Researcher: The target is a bacterial polymerase beta nucleotidyltransferase domain-containing protein.

Target sequence: MKYPTNITNLKDFLELFFKEKNKKVKIILFGSRARNSNTKHSDIDIAIISKEDISEEIVILKELLENSLLPQKVDIINFSKAPDSLKEEILKEGKVWIDLTK

Starting binder sequence: SIKDRIRRVRDRAPLAVQRDLAERLLVQAERLERLARNPDDKKMVEVKQEIRKAYSGAKDGRDRSRDGRERASYEAILSVADDLYDILLAI

In silico complex, binder last:
């Protein structure tokens, strides 16, 4: 699996990662990138929604991204564990970026 | 050169924190020259992390600053950091 270096191949990386783990997830972009108010340097804010427990996968994913050359910080929210106010924000402004739930 | 540009940004910066950020980026530019000759994956990740820290500091400083000269210096630091990222990724 090739480590990401930009947002385009980050999307490909995330798809392959969860497919290899056989986890049904929906990944939501939120924050400035969902609002189209982002710059090249903006953080990449994502929330991951799943009926399955993905806590271990998120820990592994954070470590892999930390060891990549991707310049942007990726802020990963486990949706099921997020505070209600954050869940509301994500659902209201977020955009489905990746859908592996079929 | 990118190092000469960083030295000018450092020398022209009105704030001590800006001069420190530029100096930290200069250290990373020197590391990138060595990595271009002898690549090392672990050291490249370390350089990426240090550039990101300096970038973050400059962005936060710019967002809080109301002075035009201070803001211009933060913008120059951000631009240097971007170019260093491009150099790193080209290795």
């Amino acid at each position: 699996m090739k480590y990401p270096t930009n947002i385009t191949n980050l999307k490909d990386f995330l798809e392959l990662f969860f497919k290899e783990k056989n986890k049904k997830v929906k990944i939501i972009l939120f924050g400035s990138r969902a609002r189209n108010s982002n710059t090249k340097h903006s953080d990449i804010d994502i929330a991951i929604i799943s009926k399955e427990d993905i806590s271990e996968e998120i820990v592994i994913l954070k470590e892999l991204l930390e060891n990549s050359l991707l310049p942007q910080k990726v802020d990963i929210i486990n949706f099921s564990k997020a505070p209600d106010s954050l869940k509301e924000e994500i659902l209201k402004e977020g955009k489905v970026w990746i859908d592996l739930t079929k | 050169s990118i190092k000469d540009r960083i030295r000018r940004v450092r020398d022209r910066a009105p704030l001590a924190v800006q001069r420190d950020l530029a100096e930290r980026l200069l250290v990373q530019a020197e590391r990138l020259e060595r990595l271009a000759r002898n690549p090392d994956d672990k050291k490249m990740v370390e350089v990426k992390q240090e550039i990101r820290k300096a970038y973050s500091g400059a962005k936060d400083g710019r967002d809080r600053s109301r002075d035009g000269r201070e803001r211009a210096s933060y913008e120059a630091i951000l631009s240097v950091a971007d170019d260093l990222y491009d150099i790193l990724l080209a290795i």

Every structure and effect on binding discussed here is computed, not measured. Would the binder bind better or worse after Lys48Ile?

Modeller: Far worse, by prediction. Lys48, on the binder's third helix, hydrogen-bonds to the target backbone at Glu66 and Ser68 and lies against target Leu69. Isoleucine's side chain cannot make such bonds, which may be why the variant has no reliable bound pose. The starting design remains the incumbent.

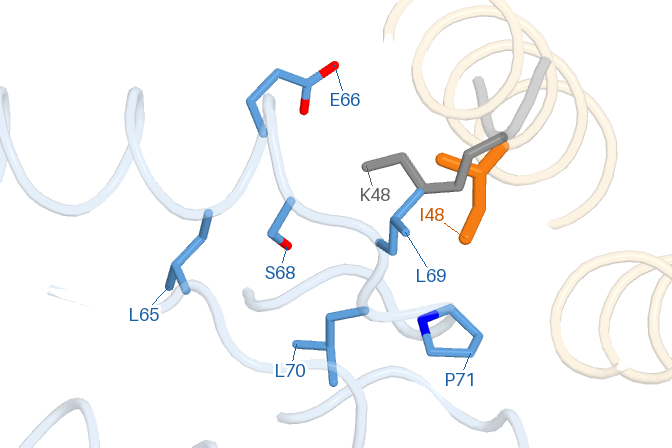
Lys48Ile beside target Glu66, Ser68 and Leu69, with the old side chain gray, the new one orange and target residues blue. In every panel, a dashed line is a polar contact in that particular model; some don't hold up in repeat predictions, and the text doesn't count them.

Researcher: Does the variant with Tyr55Gln and Tyr85Arg improve binding?

Modeller: No, it is a large predicted regression. Binder Tyr55 touches and hydrogen-bonds to target His41, while Tyr85, on the binder's fourth helix, rests on target Pro71. With both rings replaced by flexible polar chains, no convincing complex emerges, though neither change can be blamed alone.

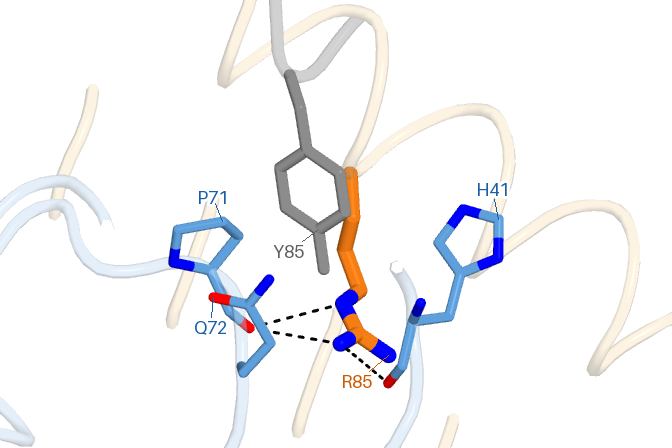
Tyr85Arg near target His41, Pro71 and Gln72.

Researcher: Is binding lower or higher after Arg52Trp with Leu88Trp?

Modeller: Much lower, as modelled. Binder Arg52 forms a salt bridge with target Glu66 and hydrogen-bonds to the target backbone at Leu70 and Pro71, whereas binder Leu88 only grazes target Leu69. The variant cannot be placed with confidence, plausibly because of lost polar contacts or added bulk.

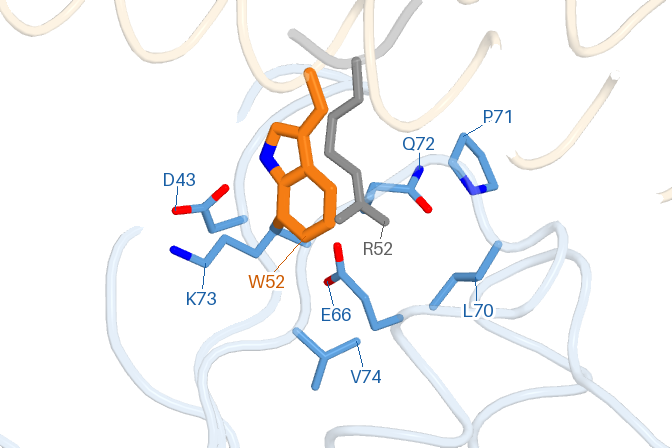
Arg52Trp among target Glu66, Leu70 and Pro71.

Researcher: Verdict on Tyr85Phe?

Modeller: Strongly beneficial in the prediction, making this the incumbent. Without its hydroxyl, the ring keeps target Pro71 and also meets target His41, suggesting that this spot prefers a nonpolar ring edge. Binder Lys48 gains a hydrogen bond to the target's Leu70 backbone, and binder Gln49 settles against target Glu66. Binder Arg52 gives up its Glu66 salt bridge but reaches target Gln72.

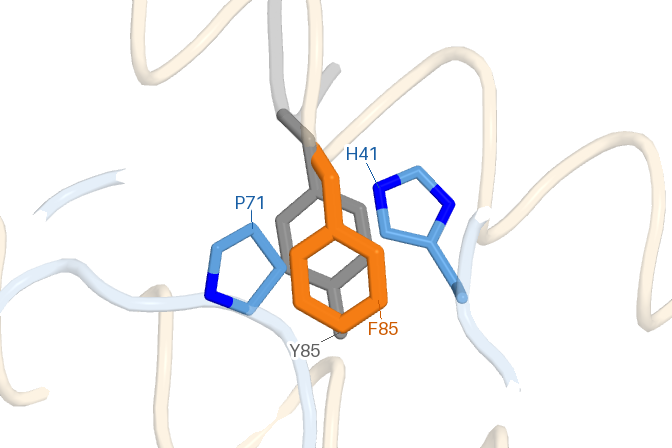
Tyr85Phe with target His41 and Pro71.

Researcher: Could Arg52Trp with Leu88Glu give the binder a tighter hold?

Modeller: No, a far looser hold is expected. In the incumbent, Arg52 pairs with target Asp43, bonds to the backbone of target Pro71 and touches target Gln72. The variant removes that arginine and puts a charge at the fringe of target Leu69. Either could explain why it finds no dependable pose.

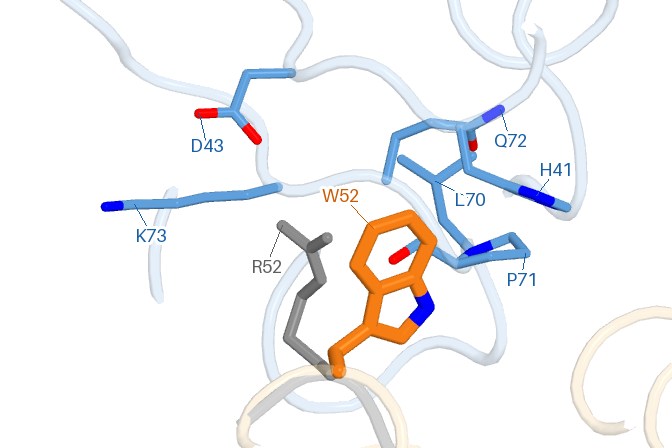
Arg52Trp laid onto the earlier design's pose, near target Asp43, Pro71 and Gln72.

Researcher: Is the version with Asp41Tyr and Gln49Lys a better binder than the incumbent?

Modeller: Yes, it is predicted to be better, and both changes carry forward. Binder Asp41 has no steady contact, but tyrosine reaches target Tyr3 and Leu69 and hydrogen-bonds to the backbone of target Asn67. Binder Lys49 stays against target Glu66 without glutamine's hydrogen bonds, and binder Arg52 lets go of target Pro71 and Gln72. The tyrosine's added surface may outweigh those losses, but its contribution is not isolated.

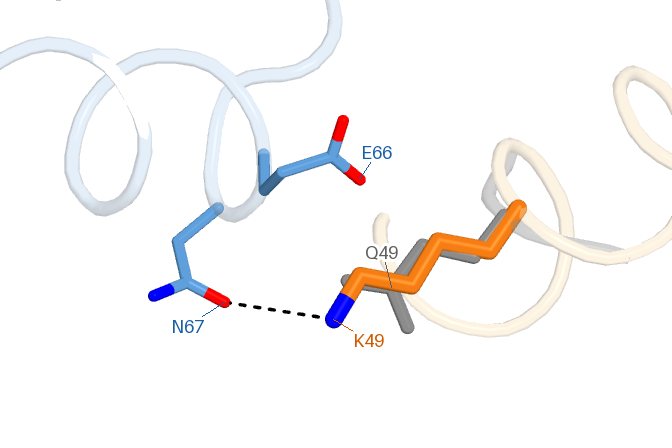
Gln49Lys beside target Glu66 and Asn67.

Researcher: Would binding be better or worse after Met44Lys?

Modeller: Neither, it is expected to be similar, so Met44 stays. Both side chains lean on target Leu69, lysine presumably using its hydrocarbon stem in place of methionine. Binder Lys48 loses its packing against target Leu70 at no evident cost.

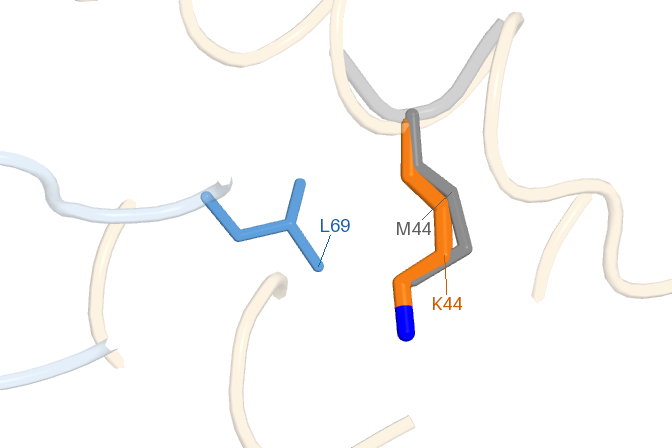
Met44Lys next to target Leu69.

Researcher: Does Asp82His with Phe85Tyr represent an improvement?

Modeller: No, a computed regression. Histidine at binder position 82 still touches target His41 but lacks aspartate's hydrogen bond to it. Tyrosine keeps target Pro71 and loses His41, while binder Lys48 disengages from target Leu70. Restoring the hydroxyl is a reasonable suspect, given the effect of removing it earlier.

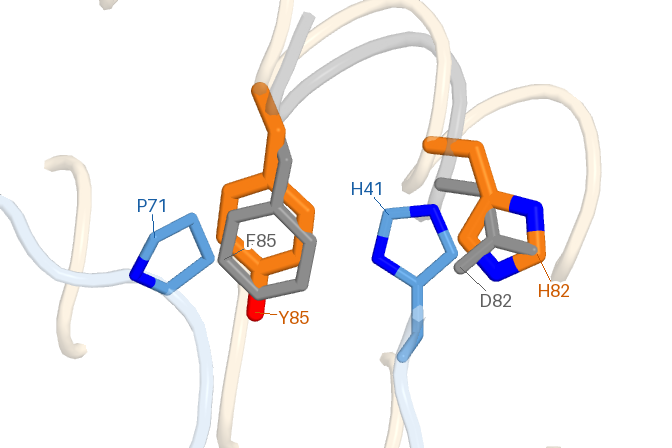
Phe85Tyr and Asp82His with target His41 and Pro71.

Researcher: Is binding lower or higher after Arg52Glu and Tyr55Leu?

Modeller: Far lower in the prediction, with no trustworthy pose. The incumbent's Arg52 pairs with target Glu66 and lies along target Lys73, so glutamate would bring like charges together. Leucine also removes the aromatic ring facing target His41. Both may contribute.

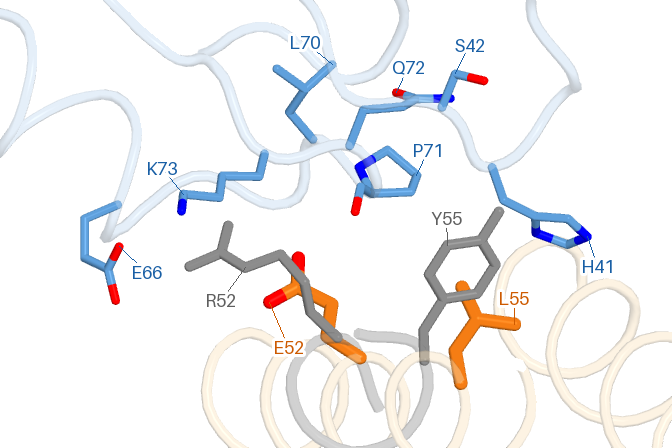
Arg52Glu and Tyr55Leu near target His41, Glu66 and Lys73.

Researcher: Verdict on Asp82Glu?

Modeller: Neutral, as computed, and the incumbent keeps Asp82. The longer acid remains against target His41 but no longer hydrogen-bonds to it, which suggests that this bond is dispensable.

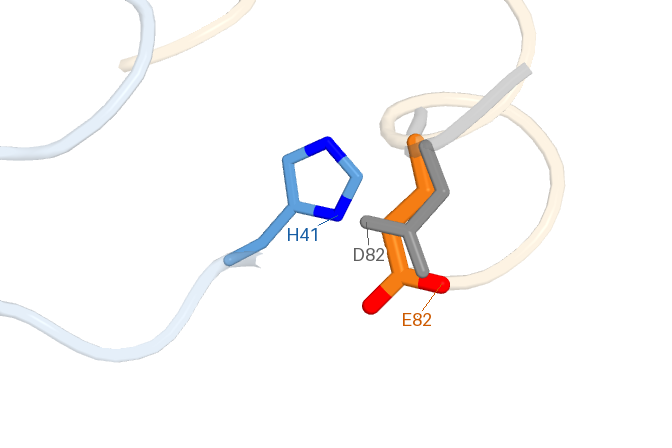
Asp82Glu beside target His41.

Researcher: Could Phe85Tyr with Leu89Tyr tighten the hold?

Modeller: No, the modelled hold is far looser. Binder Leu89 nestles among target Thr5, Leu69 and Pro71, and binder Phe85 shares that proline. Two hydroxyls and a larger residue at 89 may suit this mostly nonpolar patch poorly, but the variant's placement is too uncertain to show it.

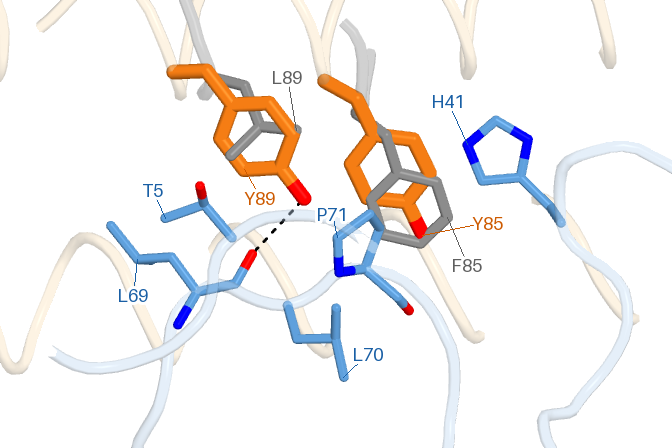
Leu89Tyr and Phe85Tyr with target Thr5, His41, Leu69 and Pro71.

Researcher: Is the Val45Tyr version a better binder than the incumbent?

Modeller: No, it is predicted to be much poorer. Binder Val45 sits against target Asn67 and Leu69, and this change alone leaves no credible bound arrangement. The likely reason is that a space suited to compact valine cannot take a long aromatic side chain.

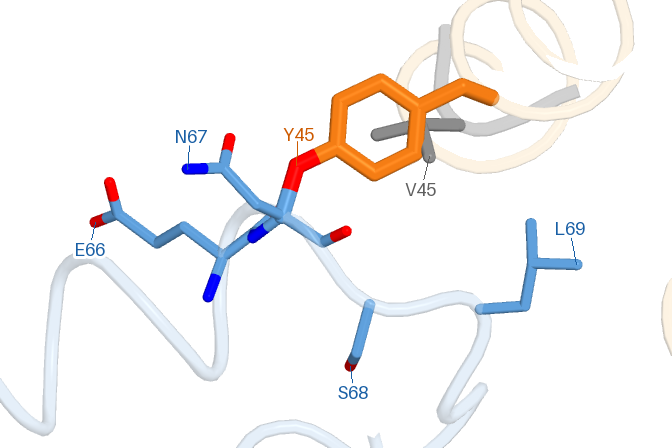
Val45Tyr near target Asn67 and Leu69.

Researcher: Would the binder do better or worse after Tyr55Asn and Asp82Leu?

Modeller: Worse, according to the prediction. The short asparagine loses tyrosine's contact with target His41 and finds no lasting replacement. Leucine touches that histidine without a hydrogen bond. Farther away, binder Val45 parts from target Leu69 and binder Lys48 from target Leu70, so the disturbance seems to spread along the helix.

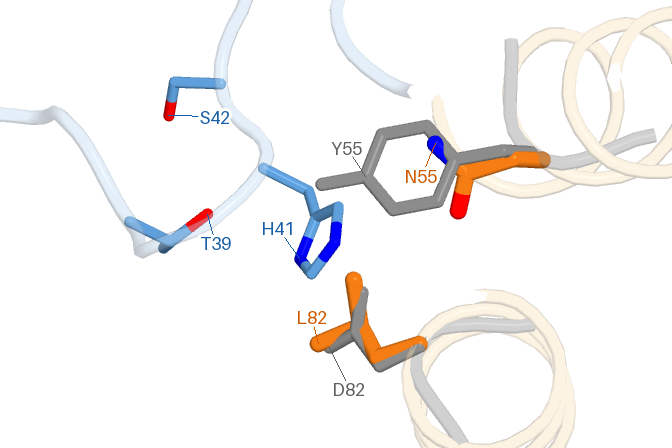
Asp82Leu and Tyr55Asn with target Thr39, His41 and Ser42.

Researcher: Does Arg52Trp on its own improve binding?

Modeller: No, it is a large computed regression. Tryptophan keeps the contact with target Lys73 but cannot form the salt bridge to target Glu66. Binder Tyr41 also loses its bond to the target's Asn67 backbone, and binder Lys48 its packing against target Leu70. Tryptophan here is thus damaging even with binder Leu88 intact, perhaps because its rigid bulk unsettles other contacts.

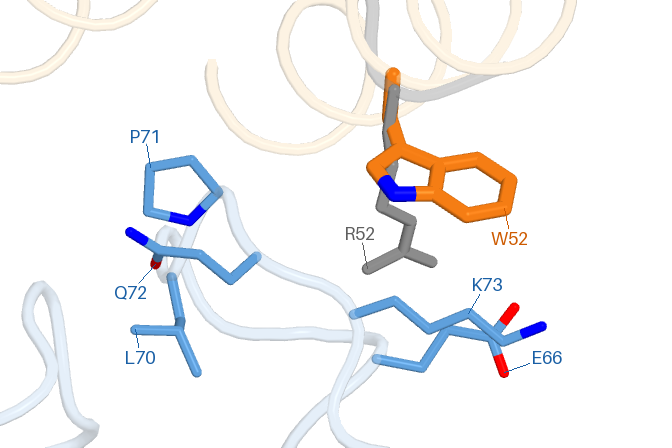
Arg52Trp beside target Glu66, Pro71 and Lys73.

Researcher: Is binding lower or higher after Arg52Gln?

Modeller: Neither; predicted binding is essentially the same, and Arg52 stays. Glutamine trades the contacts with target Glu66 and Lys73 for hydrogen bonds to the target backbone at Leu70 and Pro71. Binder Lys48 shifts a backbone bond from target Leu70 to Leu65, and some nearby packing is lost. A positive charge at 52 therefore appears optional if a flexible side chain can donate hydrogen bonds.

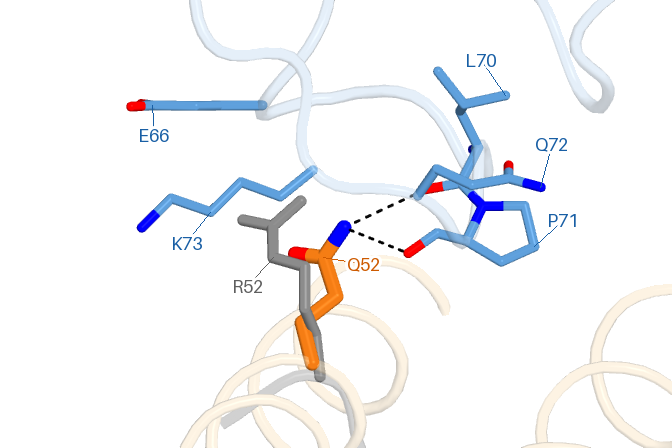
Arg52Gln with target Glu66, Leu70, Pro71 and Lys73.

Researcher: Verdict on Tyr41Arg with Tyr55Trp?

Modeller: Beneficial, as modelled, and this becomes the incumbent. Binder Arg41 retains the contact with target Tyr3 and the backbone bond to target Asn67, though it leaves target Leu69. The broader ring of binder Trp55 covers target Ser42 as well as His41. Binder Arg52 gains a salt bridge with target Asp43 and bonds to the target backbone at His41 and Pro71. Better seating against these loops could explain the gain, but the credit belongs to the pair.

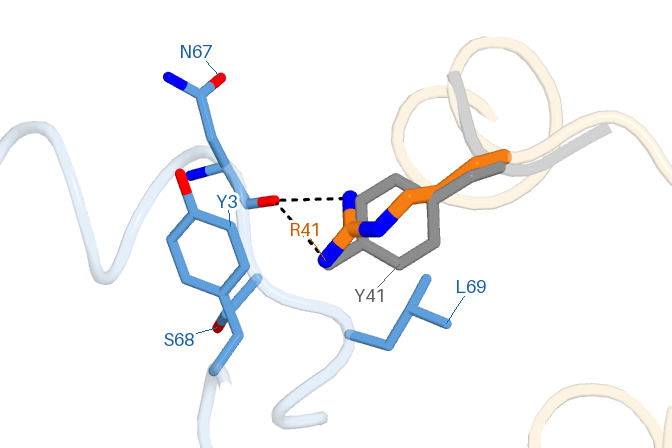
Tyr41Arg near target Tyr3, Asn67 and Leu69.

Researcher: Could Lys48Asn with Arg52Glu give a tighter hold?

Modeller: No, a far looser one is predicted, and the binder shifts position. Its Lys48 bonds to the target backbone at Ser68 and Leu70, whereas asparagine bonds to target His41 and Pro71. Glutamate replaces arginine's network with a hydrogen bond to target Thr39 and contact with target His41. Binder Arg41 moves from target Tyr3 and Asn67 to Leu65 and Glu66. The new contacts apparently cannot make up for the old.

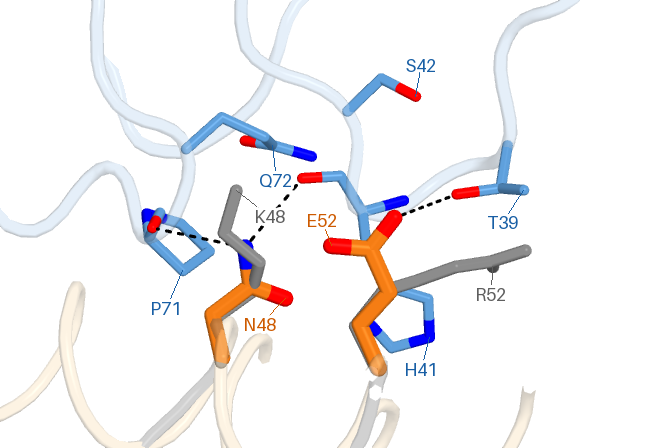
Lys48Asn and Arg52Glu near target Thr39, His41 and Pro71, with the old binder laid onto the new pose.

Researcher: Is the Val47Ala version a better binder than the incumbent?

Modeller: No, they are on par in the prediction, so Val47 stays. Although it lies on the binder's third helix, neither valine nor alanine there makes steady contact with the target.

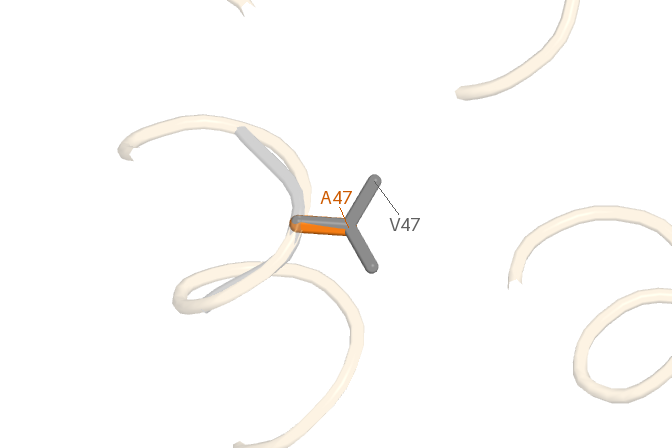
Val47Ala, with no target residue close enough to be drawn.

Researcher: Which design is best overall?

Modeller: The incumbent, which differs from the start by Asp41Arg, Gln49Lys, Tyr55Trp and Tyr85Phe. It is predicted to bind far better than the starting design, and its interface is modelled with confidence.

Final binder sequence: SIKDRIRRVRDRAPLAVQRDLAERLLVQAERLERLARNPDRKKMVEVKKEIRKAWSGAKDGRDRSRDGRERASYEAILSVADDLFDILLAI

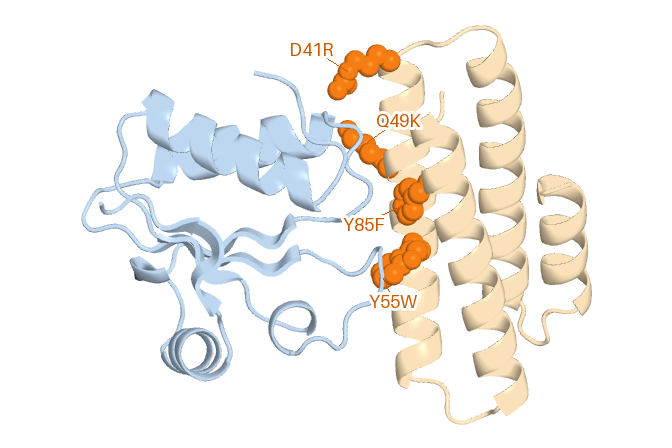
The whole final complex, with the target pale blue, the binder pale orange and side chains that differ from the start as orange spheres.

Researcher: What does this target want from a binder?

Modeller: The predictions favor hydrogen-bond donors facing the target's loop backbone from Ser68 to Pro71, with close packing around its Leu69, Pro71 and His41. On the binder, that means lysine at 48 and a flexible donor at 52, either arginine or glutamine. They also favor compact valine at 45, phenylalanine over tyrosine at 85 and, judging only from paired changes, an aromatic ring at 55, leucine at 89 and a side chain at 41 long enough to reach target Tyr3.

Binder Lys49 and Asp86 add salt bridges to target Glu66 and Lys40, respectively, though their separate worth is unknown. The binder appears to tolerate lysine at 44, alanine at 47 and glutamate at 82.

The predictions argue against isoleucine at 48, tyrosine at 45 and tryptophan at 52. Glutamate at 52, near the target's acidic Asp43 and Glu66, also looks best avoided, although it appears only alongside other changes.